# Designing a minibinder for a BlaI/MecI/CopY family regulator

The target is a BlaI/MecI/CopY family transcriptional regulator from a Candidatus Bathyarchaeota archaeon. The site is a largely hydrophobic helical surface, bordered by a loop near the N-terminus. All structures and binding outcomes described here are computed, not measured.

Target sequence: MTDPEWIDFQPHKEDLSKVLGDLEADIMKTIWTIQTGDVKTIHKHLNMERKAAVTTVATVLDRLHAKGLVQRELVKEGGIRYVYSPAMTRTQFDSTVVRNVFKGLLESFGESAISYLVQSTGIEDKEVTEALKKRLEQIKAEE

Starting 63-residue binder: MSIIEETFEANKKRLGEEPAEIIREMHEAVVFESGLSDKQLRKKAKTPEEFNKLIIELLLNPQ

Backbone model:
Amino acid sequence: MTDPEWIDFQPHKEDLSKVLGDLEADIMKTIWTIQTGDVKTIHKHLNMERKAAVTTVATVLDRLHAKGLVQRELVKEGGIRYVYSPAMTRTQFDSTVVRNVFKGLLESFGESAISYLVQSTGIEDKEVTEALKKRLEQIKAEE
Amino acid sequence: MSIIEETFEANKKRLGEEPAEIIREMHEAVVFESGLSDKQLRKKAKTPEEFNKLIIELLLNPQ
């Protein structure tokens, strides 16, 4: 469940908020920083920068798990709870976002997207155009 | 104003709004993946024209 349909790229927002809700983004930043933690640990680190209820953090973690961005393990010592960790690195996440954006642009606009990008340089170059076509098909096929 | 926003305005004037919007979305995605700040981008590209070319270079030579 790592696939693109949940990605809603909003280019005017900052950083991770371009693709996640603001709280989702903050929780992901926390998880990539601490690498592992239960809800209470994640909540504690998150609340250093913003206020959120523990139950809200738990709900968002369930959504992030459903999106394939975090993984979890059931732990029984000290009571039954989930321990969360990243399902992918930040670099892997960024690559997935880029693939999604270009996939959507190519599906919506086809070769016009490539043509506009070449036109932006002011120089029509068939070799550059063909190289871009190959690169974008490569990005589209990467998974 | 970011280099992306500056370049969008220049592209809009030259190519029209729809092409500029599509180009900007590609710029945002490439910059997002690159991890480069606006300050770092401006060291590599001083003008909208240079920035348009930089984006193609980044796409063709990912790092």

The binder lays helix 2 across the site, with helices 1 and 4 also making contact. Each trial makes substitutions in the best binder so far, called the parent.

## Helix 2 and its neighbours

Trial 1 introduces p.Ile22Val/p.Arg24Tyr/p.Glu49Lys, and predicted binding is improved. Val22 keeps isoleucine's contacts with target Phe109, Ala113 and Tyr116, while Tyr24 and Lys49 only graze the target. The binder's unchanged Glu18 now packs against target Phe109 and Tyr116 and hydrogen-bonds to the latter, so the benefit may be indirect. This design becomes the parent.

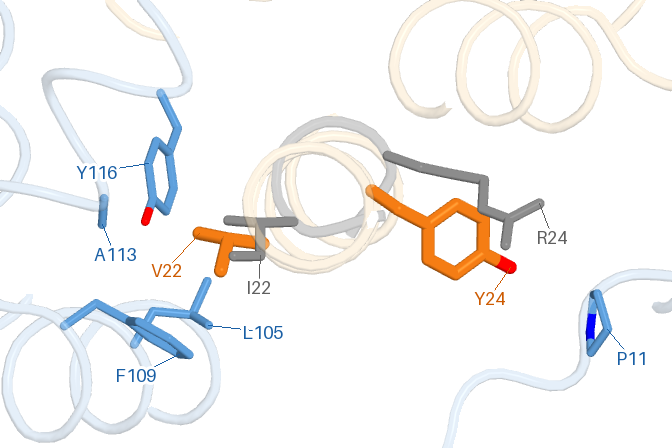
Substitutions p.Ile22Val/p.Arg24Tyr, with old side chains in gray, new ones in orange, and target Pro11, Phe109, Ala113 and Tyr116 in blue. In every panel, a dashed line is a polar contact in that particular model; only those that persist from model to model count as bonds in the text.

In trial 2, p.Met26Ile/p.Ala29Glu/p.Ile56Arg is predicted to bind far worse. No reliable pose emerges. In the parent all three positions meet hydrophobic target residues, including Phe102, Val101 and Leu132 respectively, so burying two new charges is a plausible cause.

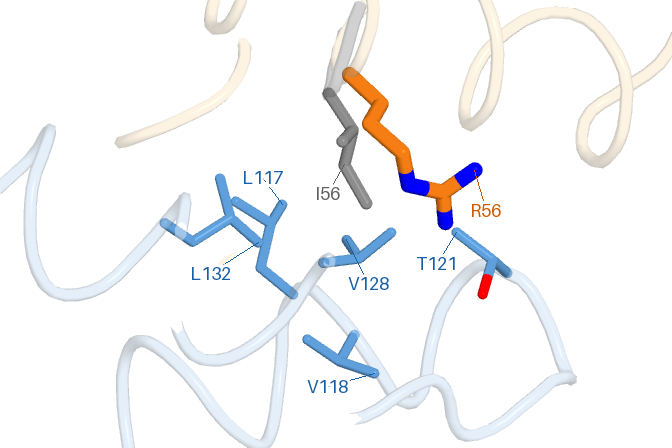
Substitution p.Ile56Arg, laid onto the parent's pose, near target Leu117, Thr121, Val128 and Leu132.

With p.Glu5Arg/p.Pro19Tyr, trial 3 makes the modelled interaction much weaker. Arg5 loses glutamate's hydrogen bond to target His12. Tyr19 lies against target Tyr116 as proline does, but the binder's Glu18 no longer hydrogen-bonds there. The bulky ring may disturb this end of helix 2.

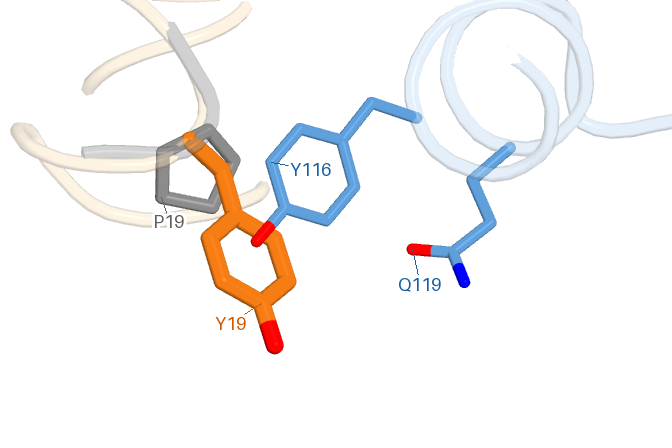
Substitution p.Pro19Tyr beside target Tyr116 and Gln119, with the parent laid onto the new pose.

## Around the target's N-terminal loop

Trial 4, p.Glu5Thr/p.Glu25Leu, leaves predicted binding essentially unchanged, and the parent stays. Leu25 keeps target Leu105 and adds target Phe9 and Pro11, while Thr5 gives up the bond to target His12. The effects may cancel, but losing that bond alone seems unlikely to explain trial 3.

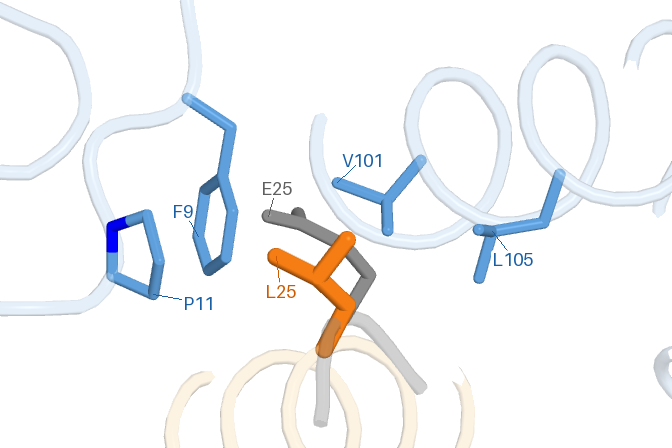
Substitution p.Glu25Leu among target Phe9, Pro11 and Leu105.

The pair p.Ile23Gly/p.Glu28Gln in trial 5 is predicted to be strongly deleterious. Gln28 trades a salt bridge with target Lys18 for hydrogen bonds to that residue and the backbone of target Pro11. Gly23 loses isoleucine's packing against target Tyr116 and Leu117. Glycine leaves a gap and tends to destabilize helices, making it the likelier cause.

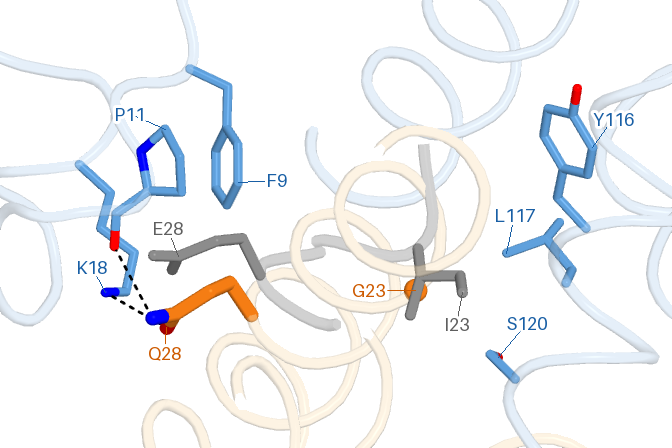
Substitutions p.Ile23Gly/p.Glu28Gln with target Phe9, Pro11, Lys18, Tyr116 and Leu117.

Trial 6 combines p.Ala29Glu/p.Asn52Gly, and predicted binding is greatly reduced. Glu29 hydrogen-bonds to the backbone of target Arg99, but places a charge against target Val98 and Phe102. In helix 4, Gly52 lacks asparagine's hydrogen bond to the backbone of target Ser120. Either change could be costly.

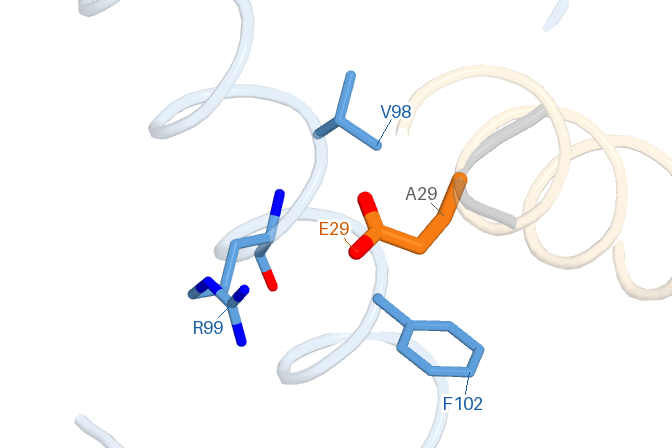
Substitution p.Ala29Glu near target Val98, Arg99 and Phe102, with the parent laid onto the new pose.

Trial 7 carries p.Glu25Ile/p.Glu28Ser and is predicted to bind more tightly. Ile25 adds target Phe9 to the existing contact with target Leu105. Ser28 sits against target Phe9 and Pro11, without the salt bridge to target Lys18, and the binder's Tyr24 now packs on that proline too. Removing two charges probably suits this nonpolar patch. Both substitutions pass into the new parent.

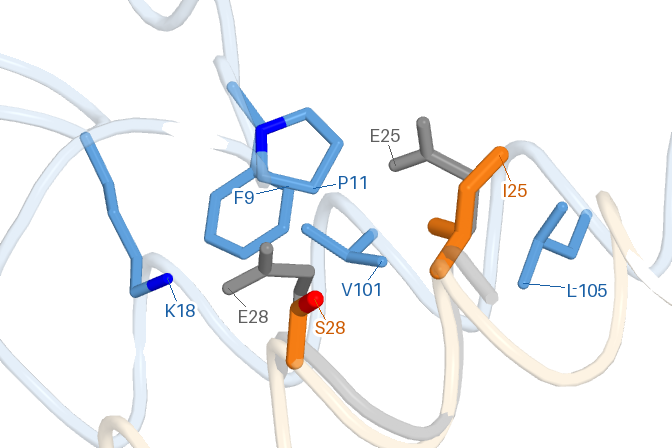
Substitutions p.Glu25Ile/p.Glu28Ser with target Phe9, Pro11, Lys18 and Leu105.

## The hydrophobic face under helices 2 and 4

For p.Ala29Phe/p.Glu33Trp/p.Asn52Thr, trial 8, the modelled interaction gets much weaker. Phe29 spreads beyond target Val101 to Phe9, Val97, Val98 and Phe102, and Trp33 reaches target Ile139. However, Thr52 lacks the backbone hydrogen bond to target Ser120, and the binder's Glu18 and Val30 lose target Tyr116 and Phe102 respectively. The large rings may keep helix 2 from seating closely.

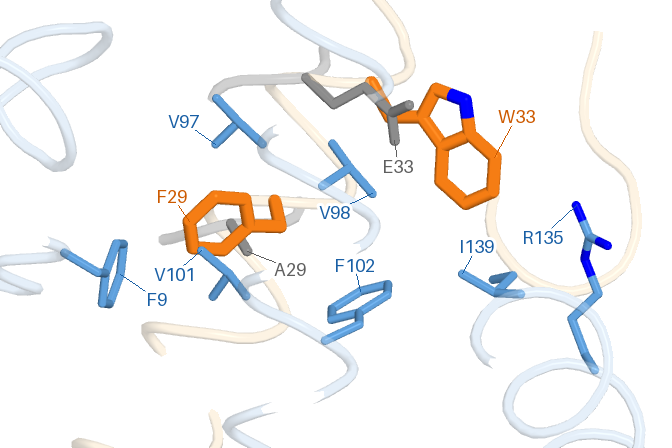
Substitutions p.Ala29Phe/p.Glu33Trp near target Phe9, Val98, Val101, Phe102 and Ile139.

Trial 9, p.Val22Ile/p.Tyr24Arg/p.Met26Ile, is predicted to bind worse. Ile22 has the same partners as valine, but Arg24 loses tyrosine's packing on target Pro11 and His12 and its hydrogen bond to the histidine. Ile26 no longer reaches target Ala113. The binder's Glu18 also loses the contacts gained in trial 1, consistent with their depending on residue 22 or 24.

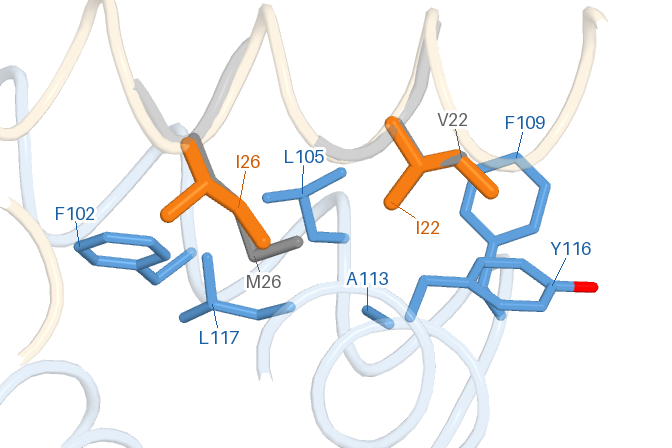
Substitutions p.Val22Ile/p.Met26Ile among target Phe102, Leu105, Phe109, Ala113, Tyr116 and Leu117.

Predicted binding is sharply reduced by p.Ser28Val/p.Leu60Arg in trial 10. Val28 keeps serine's partners and adds target Lys18. Arg60 retains target Ala131 but loses target Leu132, suggesting that a charge is a poor replacement for leucine there. These modest contact changes do not fully explain the size of the drop.

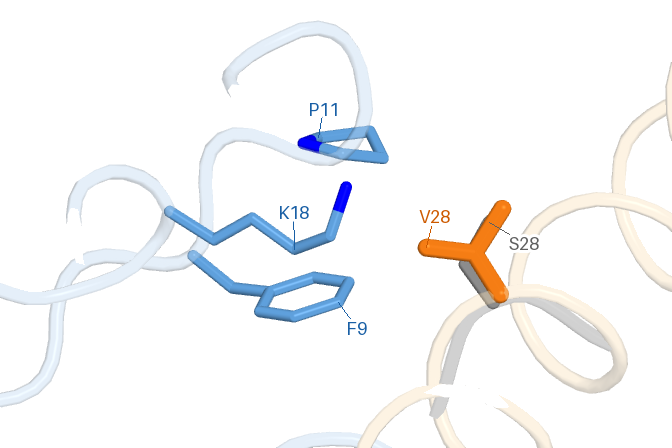
Substitution p.Ser28Val beside target Phe9, Pro11 and Lys18.

Trial 11 tests p.Glu18Met/p.Ala29Gly, which is predicted to bind much more weakly. Met18 still covers target Phe109 and Tyr116 but cannot reproduce glutamate's hydrogen bond. Gly29 loses alanine's contact with target Val101 and may loosen the helix. Alongside the earlier trials, this suggests that position 29 needs a side chain, but a small one.

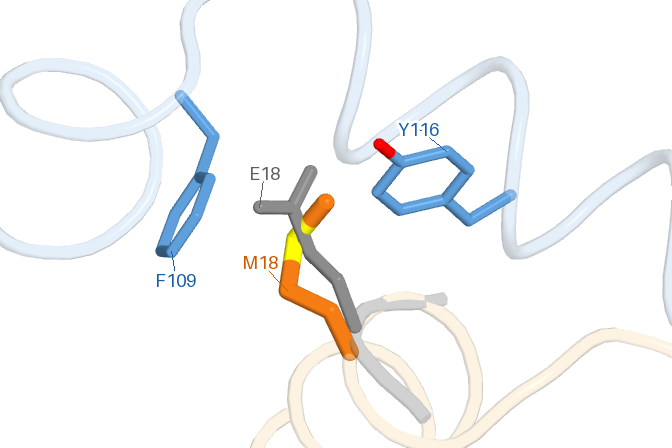
Substitution p.Glu18Met against target Phe109 and Tyr116.

In trial 12, p.Glu18Tyr/p.Ile56Tyr is predicted to be deleterious. Tyr18 also keeps the aromatic packing without the hydrogen bond to target Tyr116. Tyr56 gains target Val128 but loses target Leu117, as does the binder's Ile23. A rigid ring may fit between the helices less well than isoleucine.

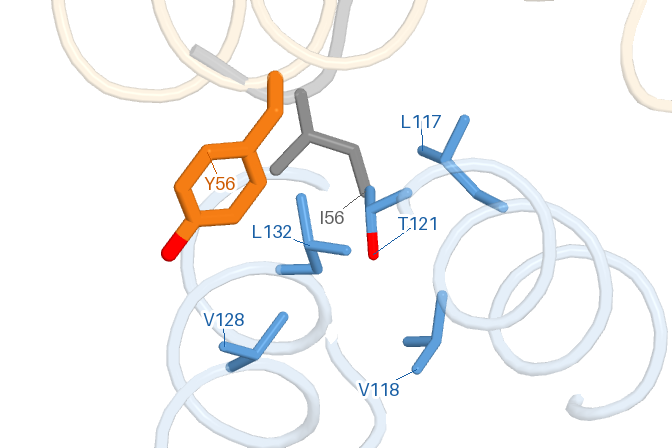
Substitution p.Ile56Tyr among target Leu117, Thr121, Val128 and Leu132.

## The Phe93 pocket and nearby helix 2 contacts

With p.Leu15Tyr/p.Phe32Gln, trial 13 is predicted to bind far worse. The parent's Phe32 nestles among target Asp15, Leu16, Lys18, Phe93, Asp94 and Val97, whereas Gln32 only hydrogen-bonds to Asp94. Tyr15 bonds to the backbone of target Gln119, but the binder's Arg14 loses its bonds to the backbones of target Gln119 and Ser120. The new polar contacts apparently do not repay these losses.

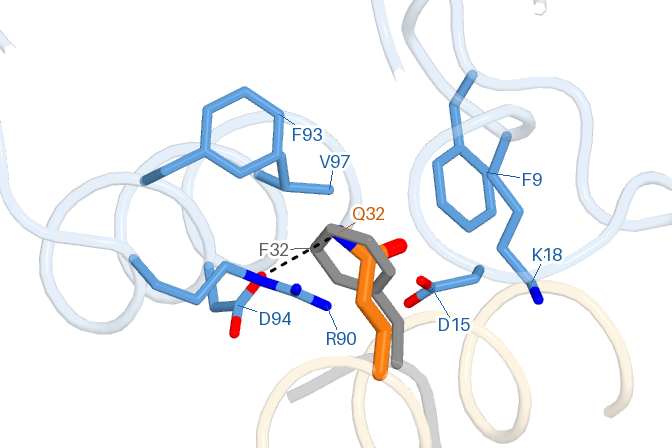
Substitution p.Phe32Gln near target Asp15, Lys18, Phe93, Asp94 and Val97.

Trial 14 brings p.Glu18Arg/p.Ser28Asn/p.Phe32Met, and the modelled interaction gets weaker. Arg18 loses target Tyr116, while Asn28 adds a hydrogen bond to target Lys18. Met32 preserves packing with target Leu16, Lys18, Phe93 and Val97. Keeping a hydrophobic group in this pocket may be why the decline is milder than in trial 13.

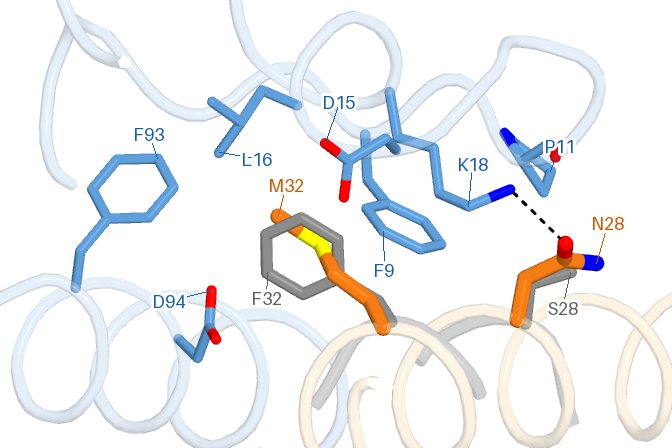
Substitutions p.Ser28Asn/p.Phe32Met with target Phe9, Pro11, Leu16, Lys18 and Phe93.

The set p.Arg14Lys/p.Tyr24Lys/p.Phe32Lys in trial 15 greatly reduces predicted binding. Lys14 does not maintain arginine's backbone hydrogen bonds, and Lys24 leaves the target loop. Lys32 forms a salt bridge with target Asp94 but loses target Phe93 and Val97 and approaches the like charge of target Arg90. Again, a polar bond seems a poor exchange for aromatic packing.

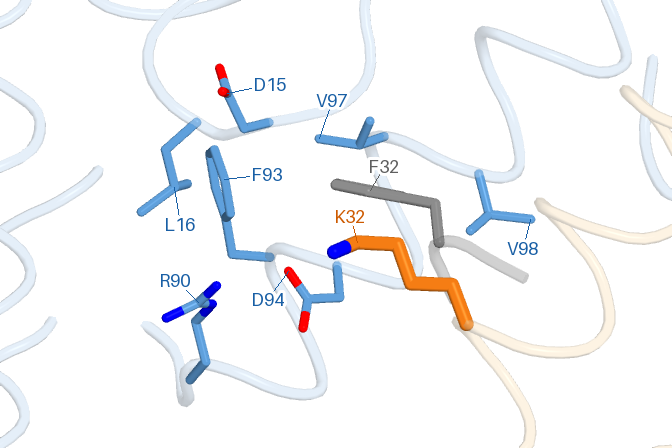
Substitution p.Phe32Lys near target Arg90, Phe93, Asp94 and Val97.

Trial 16, p.Met26Lys/p.Ala29Ile, is predicted to be highly deleterious. The variant cannot be placed reliably on the target. Judging from the parent, Lys26 would put a charge among target Phe102, Leu105, Ala113 and Leu117, and Ile29 could crowd target Val101.

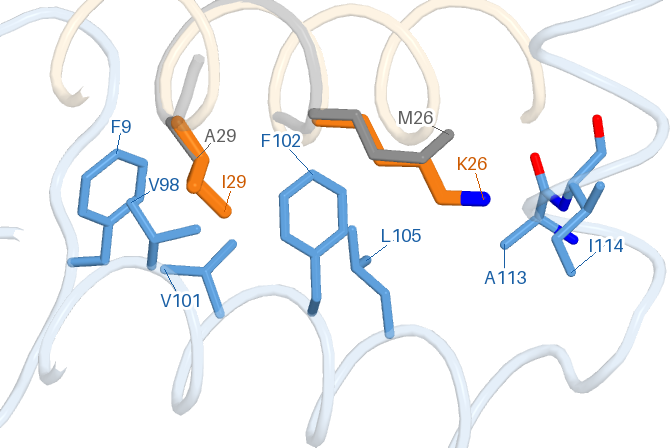
Substitutions p.Met26Lys/p.Ala29Ile, laid onto the parent's pose, near target Val101, Phe102, Leu105 and Ala113.

## The whole interface

The best design comes from trial 7 and carries p.Ile22Val/p.Arg24Tyr/p.Glu25Ile/p.Glu28Ser/p.Glu49Lys. It is predicted to bind far better than the starting binder, with a confidently modelled interface.

Final binder: MSIIEETFEANKKRLGEEPAEVIYIMHSAVVFESGLSDKQLRKKAKTPKEFNKLIIELLLNPQ

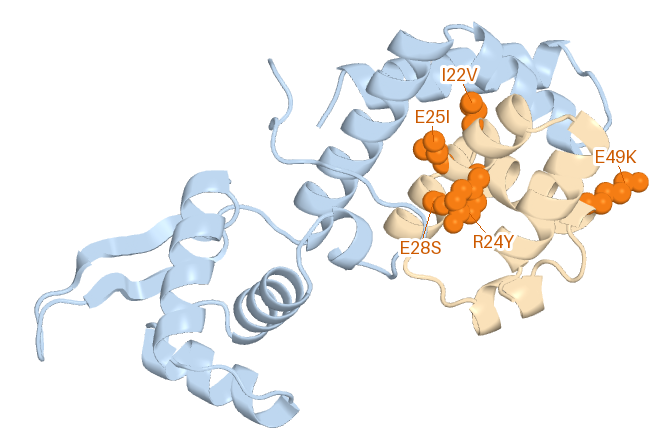
The final complex, with the target in pale blue, the binder in pale orange and side chains that differ from the start as orange spheres.

Every trial changes several residues, so preferences at single positions are inferences. The predictions favor a hydrophobic core of binder residues: Val22 and Ile23 by target Tyr116, flexible Met26 by target Phe102 and Leu105, small Ala29 against target Val101, aromatic Phe32 by target Phe93, and aliphatic Ile56 and Leu60 against target Leu132. Facing the target's N-terminal loop, they favor aromatic Tyr24, nonpolar Ile25 and small, uncharged Ser28. At the rim, they favor keeping the hydrogen bonds from binder Glu18 to target Tyr116, and from binder Arg14 and Asn52 to the target backbone around Ser120.

They disfavor charges on the hydrophobic face, glycine at helical contact positions, added bulk at binder positions 19, 29 and 56, and polar bonds gained at the expense of close nonpolar packing.